# Notebook: a minibinder for a phage DNA encapsidation protein

## Starting design

The target is a phage DNA encapsidation protein, part of the machinery that packs viral DNA into the capsid; the chain used here may be one domain of it. Every structure and every outcome below is computed, and no experiment stands behind any of them.

Target sequence: MTKKEKIKYWSIYPILSKQARYNIIYGERSNGKTYGTVEYCLEEYTKNGSEFAYIRRWDEDIVGKKGESLFNAHINNGVIRRLTKGKWNYVVYKSRSYYLARIEDNDIVEIDYKPFAYAFALTQHEHYKSNSYPNIRNIIFDEFLTRGVYLPDEFVIFQNVLSTLIRLRDDVKIFMLGNTVNKFSPYIKEMGLYKMANQKQGTIDIYEYGQTGLKVAVEFATMQTKEKKSNVYFAFENPRLNMIKNGSWEIDIYPHYPKDIYEGVNPLIDVKYTFFICFEGNILQGDIIYKKVDKDDKPNPSYFLFIHPKTTPIKDNEKSLIYTQDSVPLPNYRRKITKATSNIERKIQSFFNKDKVFYSDNDTGEIMRNYLAWCKS

Starting binder: MRVYLRFYGFRIVLGEREDERAVLERVRRYLRERGVSEDVISHILFVVQSFLRRYGRVRVEPLD

Co-folded model of the target and the binder:
């Protein structure tokens, strides 16, 4: 049984050829981004003594067994032995440092006297300021995108860690590896990486910051082989939905507007109220729809909220609420959907509390989620 | 004096707003005079620009 000839492993060399300061690689968890980047950094160490930093957000991600596991696949696949020409076959993790080692008959018989890599956590950033790492030439920030919580002022914290590791050296490469896209993350926002949301898989985009001269390369990494479809509530097939169905893409799934219900909606009769949300250059339309839905041979009337993009300018009719981040001194403008002051506003809020909100697509759901998060800040 | 950030031999302090273009050119010139490579300068300028835009009322001073 041979499946390896159909497997396309991600290669670091195309993005390296762009010679950018930052190398941002995102894609499915199983495409080998971390494995391949760590292998490259180890190869650089064996060739020229270049050490590397492994950065995580949380200290608990690099403590004990979690820190030790970084090289498990490299050990098991013989990468350590191959790159060190048989001298080493194992990695020992101690005191937040990684050492080459040799095991024989499950016993450690030799450990190198100096580390080749170091683990850092953003939550511990104040503890690194007095240290010097003159041989670190590669920096990996693994899982830099999260669906969870970012640290307060995280971009600044990350830049402080970089300044400690890099000083004024020009021989350091930065890798940032992610398994998701959220265009409202602090890294995408601060670095202006808004093309990521529409980037075609397998491509590398170059961001050049003309006023500063910085170059950033961003790769949507190629999927590894074999996606399995799953039965999830998507009305439509596309490559990103297939990645979600197979569990290979870390993204929230938002309930889509069911096609059979939508095809029965008369927008002149069934749409009871329309409002708009303007958030970070996106315009969304919210429609309150009333539709009778037969269930068990009985009418089951239901109100629901359908949220979809507005691709044309808003025609302000003074009756539709317009939620915007700016203060606008007009009676139908609001800033935060969470600050309801009228009956219609409370009705709109109630749909979110009752799980009666549906979206035209997953990107619309992401915009709405980030708007709601902004409302709570 | 309130130091907002110590960064690559600079301090960023709470103070009056400075013109962004003028700050970037001043930092660039300072670093070039000290032999810093263009790749490092570009990185430093990006971070300075991000900080100026984030906080607004700050100025950038060399540490020494």
């Amino acid at each position: 049984m041979t499946k390896k000839e159909k497997i396309k492993y991600w290669s670091i060399y195309p993005i390296l050829s762009k010679q950018a300061r930052y190398n941002i690689i995102y894609g499915e968890r199983s495409n080998g981004k971390t494995y391949g980047t760590v292998e490259y950094c180890l190869e650089e160490y064996t060739k020229n003594g270049s050490e590397f930093a492994y950065i995580r957000r949380w200290d608990e991600d690099i403590v004990g067994k979690k820190g030790e596991s970084l090289f498990n696949a490299h050990i098991n696949n013989g990468v350590i032995r191959r790159l060190t020409k048989g001298k080493w076959n194992y990695v020992v993790y101690k005191s937040r440092s990684y050492y080459l080692a040799r095991i024989e008959d499950n016993d450690i018989v030799e450990i190198d006297y100096k580390p080749f890599a170091y683990a850092f956590a953003l939550t511990q950033h104040e503890h690194y300021k007095s240290n010097s790492y003159p041989n670190i030439r590669n920096i990996i920030f693994d899982e830099f995108l999260t669906r969870g919580v970012y640290l307060p002022d995280e971009f600044v914290i990350f830049q402080n860690v970089l300044s400690t590791l890099i000083r004024l050296r020009d021989d350091v490469k930065i890798f940032m590896l992610g398994n998701t896209v959220n265009k409202f993350s602090p890294y995408i926002k601060e670095m202006g990486l808004y093309k990521m949301a529409n980037q075609k898989q397998g491509t590398i985009d170059i961001y050049e910051y003309g006023q500063t001269g910085l170059k950033v390369a961003v790769e949507f990494a190629t999927m590894q082989t074999k996606e399995k479809k799953s039965n999830v509530y998507f009305a439509f097939e596309n490559p990103r939905l297939n990645m979600i169905k197979n569990g290979s893409w870390e993204i929230d799934i938002y309930p889509h507007y069911p096609k059979d219900i939508y095809e029965g909606v008369n927008p002149l009769i069934d749409v009871k109220y329309t409002f708009f949300i303007c958030f970070e250059g996106n315009i969304l339309q919210g429609d309150i729809i009333y539709k009778k839905v037969d269930k068990d041979d009985k009418p089951n009337p239901s109100y629901f909220l359908f949220i979809h993009p507005k691709t044309t300018p808003i025609k302000d009719n003074e009756k539709s609420l317009i939620y915007t981040q700016d203060s606008v001194p007009l009676p139908n403008y609001r800033r935060k959907i969470t600050k309801a002051t009228s009956n219609i506003e409370r009705k709109i809020q109630s749909f979110f509390n009752k799980d009666k909100v549906f979206y035209s697509d997953n990107d619309t759901g992401e915009i709405m989620r980030n708007y709601l998060a902004w409302c709570k800040s | 004096m309130r130091v907002y950030l110590r960064f690559y031999g600079f301090r960023i302090v709470l103070g009056e707003r400075e013109d962004e273009r003028a700050v970037l050119e001043r930092v660039r010139r300072y670093l070039r005079e000290r032999g810093v490579s263009e790749d490092v300068i570009s990185h430093i300028l990006f971070v300075v620009q991000s900080f100026l835009r984030r906080y607004g009322r700050v100025r950038v001073e060399p540490l020494d």

The binder has 64 residues and meets the target mainly through its second helix. There F46 sits among target residues F155, M191, Y209, T212 and L214, while H43 hydrogen-bonds to R21, Y22 and Q159. R54 forms salt bridges with D153 and E190, and Q49 and R53 each hydrogen-bond to Q211. The first strand adds L5 against V156 and F7 against S163, and the loop after it places Y8 near S163 and R167. From the first helix, R28 reaches the backbone of Q211.

## Step 1: F7Y, S42R, S50N

Three binder positions change. F7, on the first strand, rests on the target's S163. S42, on the second helix, packs on G213 and hydrogen-bonds to the backbone of T212 and G213. S50, further along that helix, hydrogen-bonds to E190.

Variant F7Y, S42R, S50N: predicted affinity matches that of the best design so far, which stays in place.

Y7 still rests on S163. R42 packs on T212 and G213 without the serine's hydrogen bonds, and N50 touches F155 and bonds to the backbone of E190. Contacts lost and gained may roughly cancel.

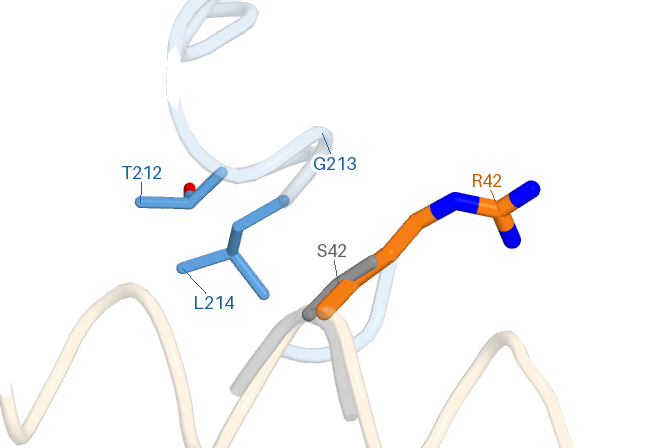
Close-up of S42R, with the old side chain gray, the new one orange and target residues T212, G213 and L214 blue. Throughout, dashed lines are the polar contacts of just the one model drawn; only those that persist from model to model count as bonds in the text.

## Step 2: G15A, Q49Y

G15 lies in a binder loop with no steady target contact. Q49, on the second helix, hydrogen-bonds to Q211 and packs on T212.

Binding outlook for G15A, Q49Y: likely negative. The best design so far is kept.

The model settles on no clear placement for either new side chain, so their contacts cannot be read. Tyrosine is bulkier than glutamine and lacks its amide, which may cost the pairing with Q211; the share due to G15A is unknown.

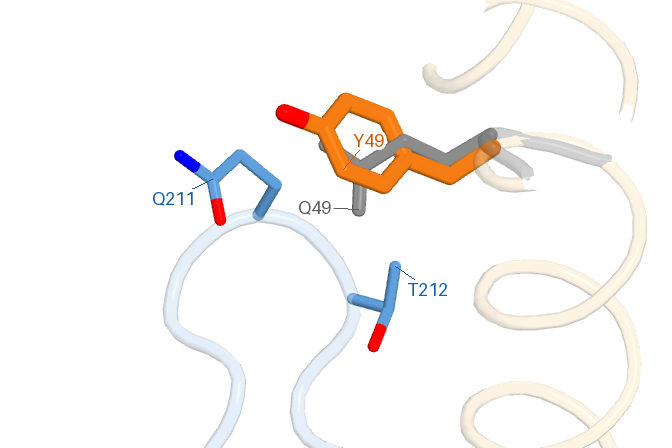
Close-up of Q49Y beside target residues Q211 and T212.

## Step 3: F7L, S42A

Both positions are revisited from the starting residues: F7 against S163, and S42 with its packing on G213 and its hydrogen bonds to the backbone of T212 and G213.

Mutant F7L, S42A; predicted classification: affinity-enhancing. It becomes the best design so far.

L7 now only grazes S163. A42 gives up the hydrogen bonds but packs on G213 and L214, and the unchanged L5 gains contact with N160. A small nonpolar side chain plausibly suits the spot beside L214, though the contacts do not fully explain the gain, and the two substitutions are not separated.

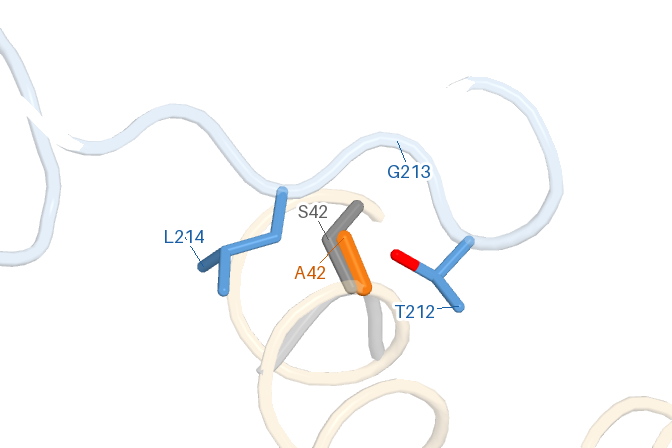
Close-up of S42A beside target residues T212, G213 and L214.

## Step 4: Y8H, F46W, Y55M

Y8 packs on S163, R167 and L168. F46 is surrounded by F155, M191, Y209, T212 and L214. Y55, in the loop after the second helix, packs on V156.

Variant Y8H, F46W, Y55M: predicted affinity is much lower than that of the best design so far, which is retained.

None of the three new side chains gets a dependable placement. Tryptophan is larger than phenylalanine and may not fit a site with so many neighbors, but the other two substitutions could share the blame.

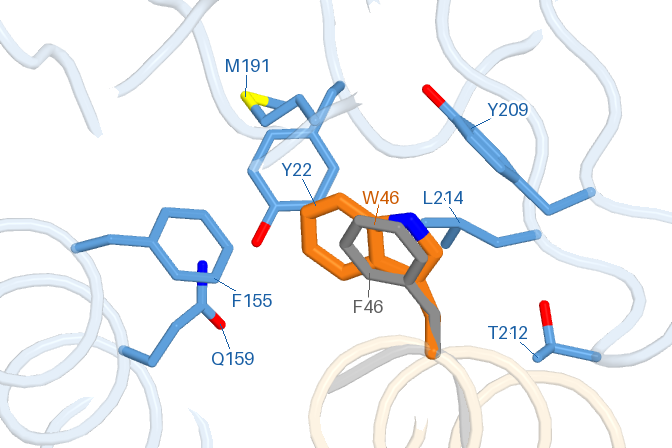
Close-up of F46W with target residues Y22, F155, Q159, M191, Y209, T212 and L214.

## Step 5: R28E, L45F

R28, on the first helix, hydrogen-bonds to the backbone of Q211. L45, on the second helix, packs on T212.

Binding outlook for R28E, L45F: likely negative. The best design so far does not change.

Neither replacement has a pose that can be trusted. Glutamate is shorter than arginine and opposite in charge, so the reach to Q211 may be lost, while phenylalanine brings extra bulk near T212. Which matters more cannot be told.

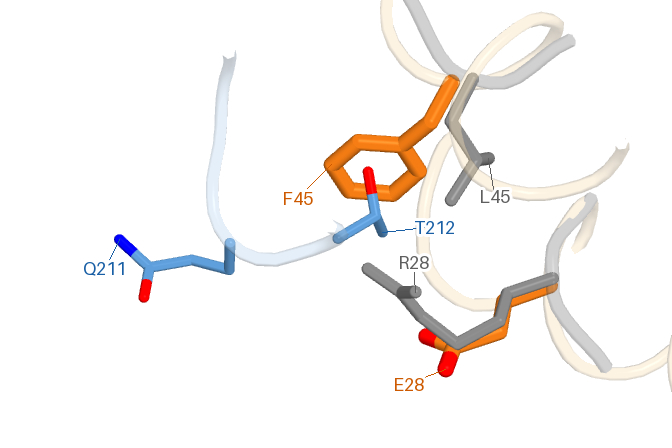
Close-up of L45F and R28E with target residues Q211 and T212.

## Step 6: L5Y, G56R

L5, on the first strand, packs on N160. G56, in the loop beyond the second helix, has no steady contact with the target.

Mutant L5Y, G56R; predicted classification: affinity-enhancing. Both substitutions are carried forward.

In this pose Y5 merely brushes N160, and R56 makes no steady contact. The listed contacts therefore do not explain the improvement, and neither substitution can claim it.

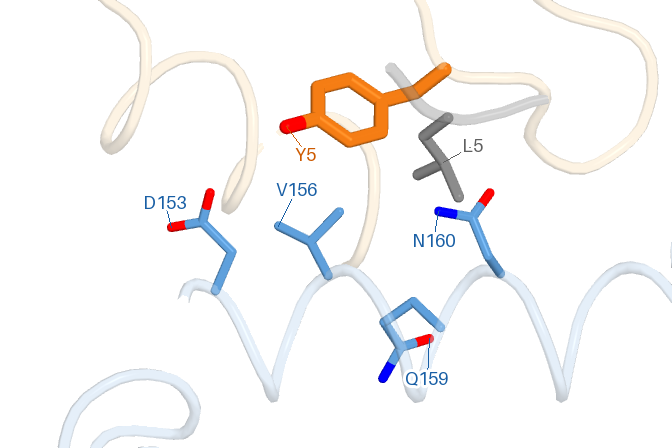
Close-up of L5Y with target residues D153, V156, Q159 and N160.

## Step 7: Y8E, L14E

Y8 packs on L168 in the current pose. L14, on the second strand, has no steady target contact.

Variant Y8E, L14E: predicted affinity is higher than that of the best design so far, and it takes that place.

E8 still packs on L168, and E14 still touches nothing steadily. Elsewhere, L7 gains R167 and L168, and R54 gains V156. An acidic residue at position 8 may be welcome near the basic R167, although no direct charge pairing appears; the part played by L14E is unresolved.

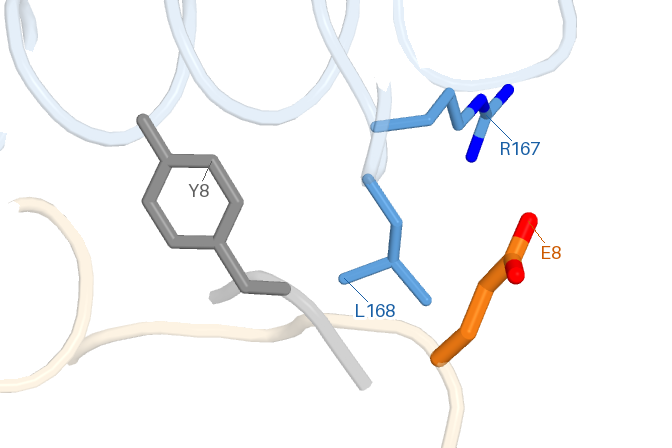
Close-up of Y8E beside target residues R167 and L168, with the old binder laid onto the new pose.

## Step 8: Y5Q, E20L, A42R

Y5 now packs on Q159, N160 and S163. E20, on the first helix, barely reaches Q211. A42 packs on G213 and L214.

Binding outlook for Y5Q, E20L, A42R: likely negative. The best design so far stands.

Q5 keeps Q159 and N160, with a hydrogen bond to N160, but loses S163. L20 changes little. R42 trades L214 for T212. L24 gains Q211 and R53 gains F236, while L7 loses R167 and L168 and the backbone of R6 loses its hydrogen bond to S163. The missing aromatic ring at position 5 may matter, but three substitutions are mixed here.

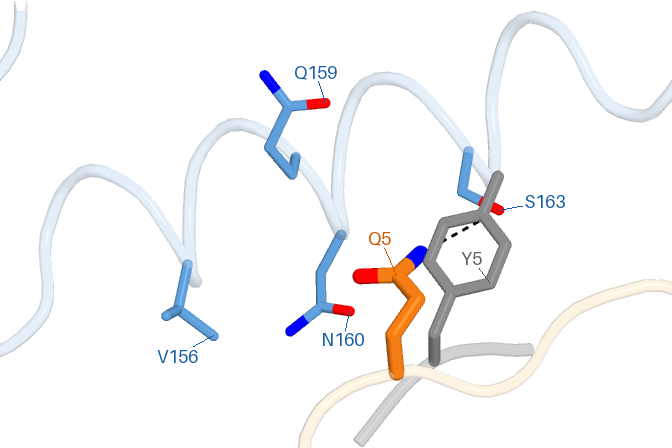
Close-up of Y5Q with target residues V156, Q159, N160 and S163.

## Step 9: Y5L, A42R

The same Y5, against Q159, N160 and S163, and the same A42, against G213 and L214, are replaced together.

Mutant Y5L, A42R; predicted classification: strongly affinity-reducing. It is set aside.

L5 keeps only N160, and R42 again packs on T212 and G213 rather than L214. L7 loses R167 and L168, while V40 picks up R169. Leucine has neither tyrosine's ring nor its hydroxyl, a plausible cost beside polar neighbors; arginine at 42 may add to it.

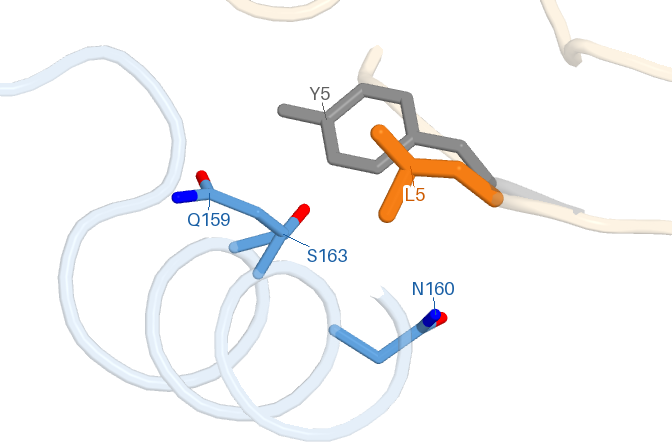
Close-up of Y5L with target residues Q159, N160 and S163, the old binder laid onto the new pose.

## Step 10: D39E, S50R, F51L

All three positions are on the second helix. D39 has no steady target contact, S50 packs on F155, and F51 packs on F155 and V156.

Variant D39E, S50R, F51L: predicted affinity is higher than that of the best design so far, and it replaces that design.

E39 packs on R21. R50 keeps F155 and adds a salt bridge with E190 and a hydrogen bond to its backbone; L51 keeps only V156. The backbone of R6 gains N160, H43 bonds to Q159, and Y55 bonds to D153, while L7 loses R167 and R54 loses V156. The opposite charges of R50 and E190 are the likeliest source of the gain, though it is not isolated.

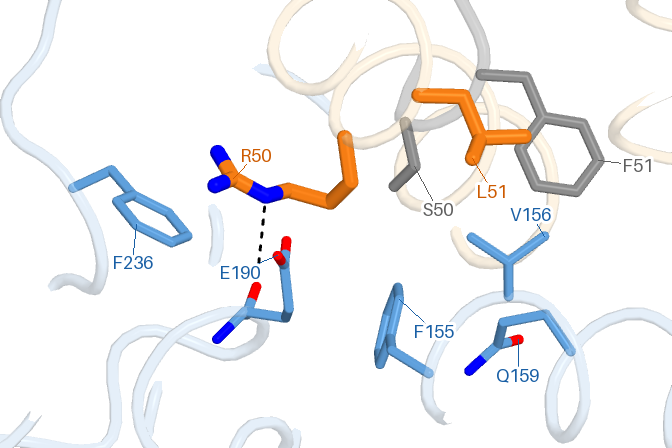
Close-up of S50R and F51L with target residues F155, V156, Q159, E190 and F236.

## Step 11: E20H, R21Y

Both residues sit on the first helix at the edge of the interface: E20 barely meets Q211, and the binder's R21 barely meets P239.

Binding outlook for E20H, R21Y: likely very negative. The best design so far is kept.

Neither new side chain is placed clearly. Such faint original contacts do not explain so large a predicted drop, and its cause stays open.

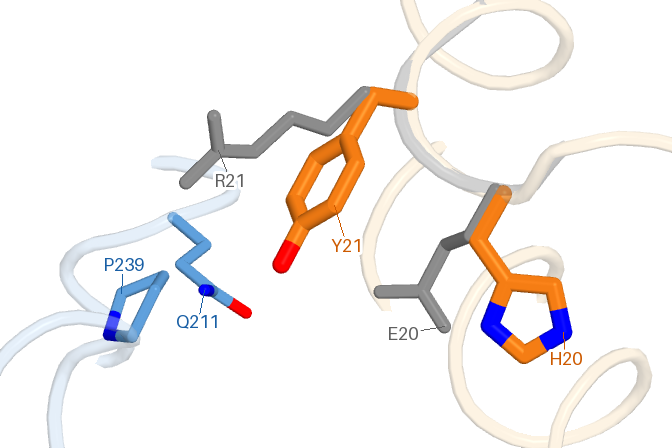
Close-up of R21Y and E20H with target residues Q211 and P239, the variant laid onto the earlier design's pose.

## Step 12: Y5L, E14R

Y5 packs on Q159, N160 and S163. E14, on the second strand, has no steady target contact.

Mutant Y5L, E14R; predicted classification: affinity-reducing. Neither substitution is carried forward.

L5 holds Q159 and N160 but not S163, and R14 touches nothing steadily. E8 packs on L168 and S37 bonds to D170, yet L7 loses L168 and R54 lies near the like-charged K189. Losing tyrosine's ring and hydroxyl again fits the result, with E14R as a possible contributor.

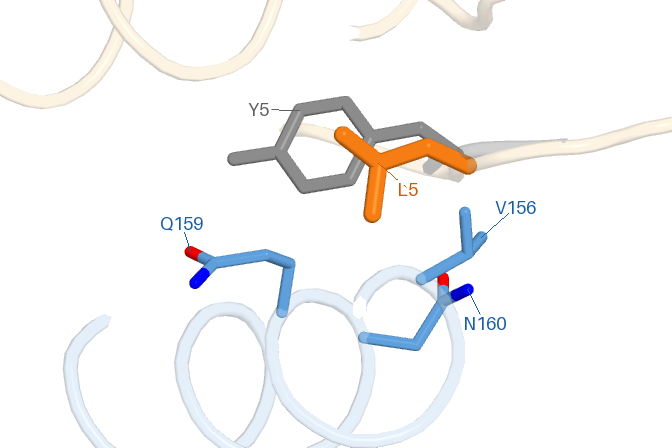
Close-up of Y5L with target residues V156, Q159 and N160, the old binder laid onto the new pose.

## Step 13: I44V, V47A

I44 and V47 are on the second helix. I44 lightly touches L168, and V47 packs on Q159.

Variant I44V, V47A: predicted affinity is far below that of the best design so far, which remains.

V44 loses its light contact, while A47 still packs on Q159. L7 gains R167, and E39 forms a salt bridge with the target's R21. Both replacements are smaller, so lost nonpolar bulk is a possible reason, but the contacts do not account for the size of the drop.

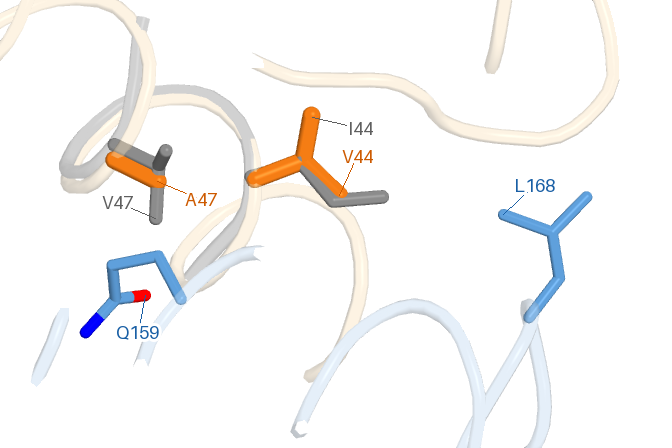
Close-up of V47A and I44V with target residues Q159 and L168.

## Step 14: R50E, R53K, Y55A

R50 packs on F155 and pairs with E190 through a salt bridge and a backbone hydrogen bond. R53 hydrogen-bonds to Q211. Y55 bonds to D153 and packs on V156.

Binding outlook for R50E, R53K, Y55A: likely very negative. The best design so far is unchanged.

E50 still packs on F155 but now faces the like charge of E190. K53 and A55 have no steady contacts, and S37 gains a hydrogen bond to D170. Repulsion at E190 is a likely part of the loss, alongside the contacts missing at 53 and 55.

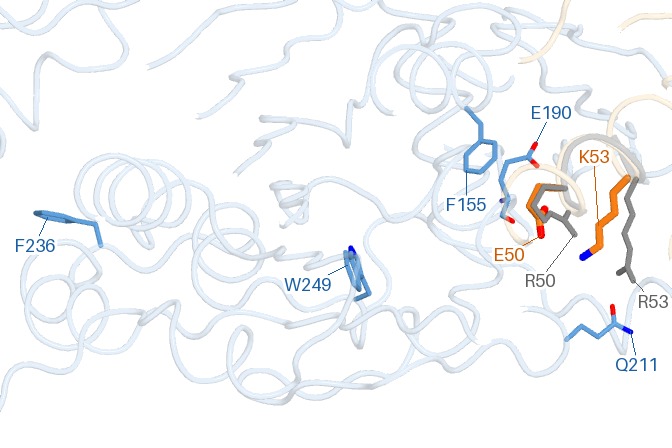
Close-up of R50E and R53K with target residues F155, E190, Q211, F236 and W249.

## Final design

The overall best is the design from step 10, predicted to bind far better than the starting one. It carries L5Y, F7L, Y8E, L14E, D39E, S42A, S50R, F51L and G56R.

Final binder: MRVYYRLEGFRIVEGEREDERAVLERVRRYLRERGVSEEVIAHILFVVQRLLRRYRRVRVEPLD

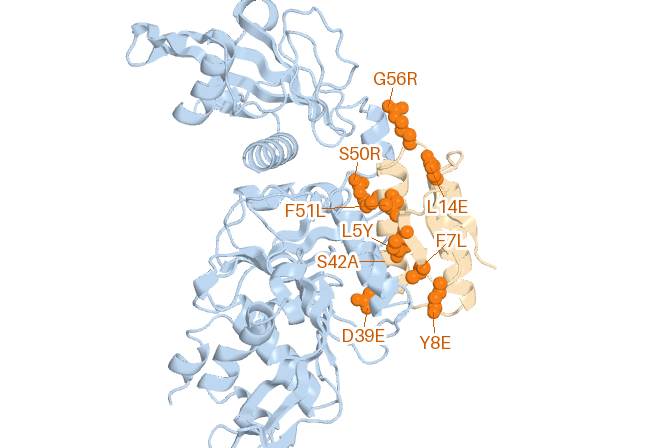
The whole final complex, with the target pale blue, the binder pale orange and the side chains that differ from the start shown as orange spheres.

## What this target wants from a binder

The predictions favor a second helix that carries most of the interface. Its center is F46, an aromatic among F155, M191, Y209, T212 and L214; the one set that put tryptophan there did far worse. H43 serves R21, Y22 and Q159. Q49 and R53 pair with Q211, and sets that replaced either one fared worse.

Near the target's acidic D153 and E190, basic side chains look best. R54 spans both, and R50 pairs with E190. At position 50, arginine came with a gain, asparagine with no change from serine, and glutamate with a large loss, always in company. Y55 supports this end through D153 and V156.

At position 42, alanine is favored beside G213 and L214. Arginine there matched serine in one set and appeared in two losing sets. On the first strand, tyrosine at 5 came with a gain, and both leucine and glutamine came with losses when they replaced it. At position 8, glutamate near R167 and L168 is favored over tyrosine, again without isolation.

The predictions advise against acidic residues facing E190, extra bulk at 45, 46 or 49, and trimming 44 and 47 together. The first helix also deserves caution: changes at 20, 21 and 28 all fell in losing sets, even where contacts were faint. Since no substitution was tried alone, each of these preferences is a lead to test singly.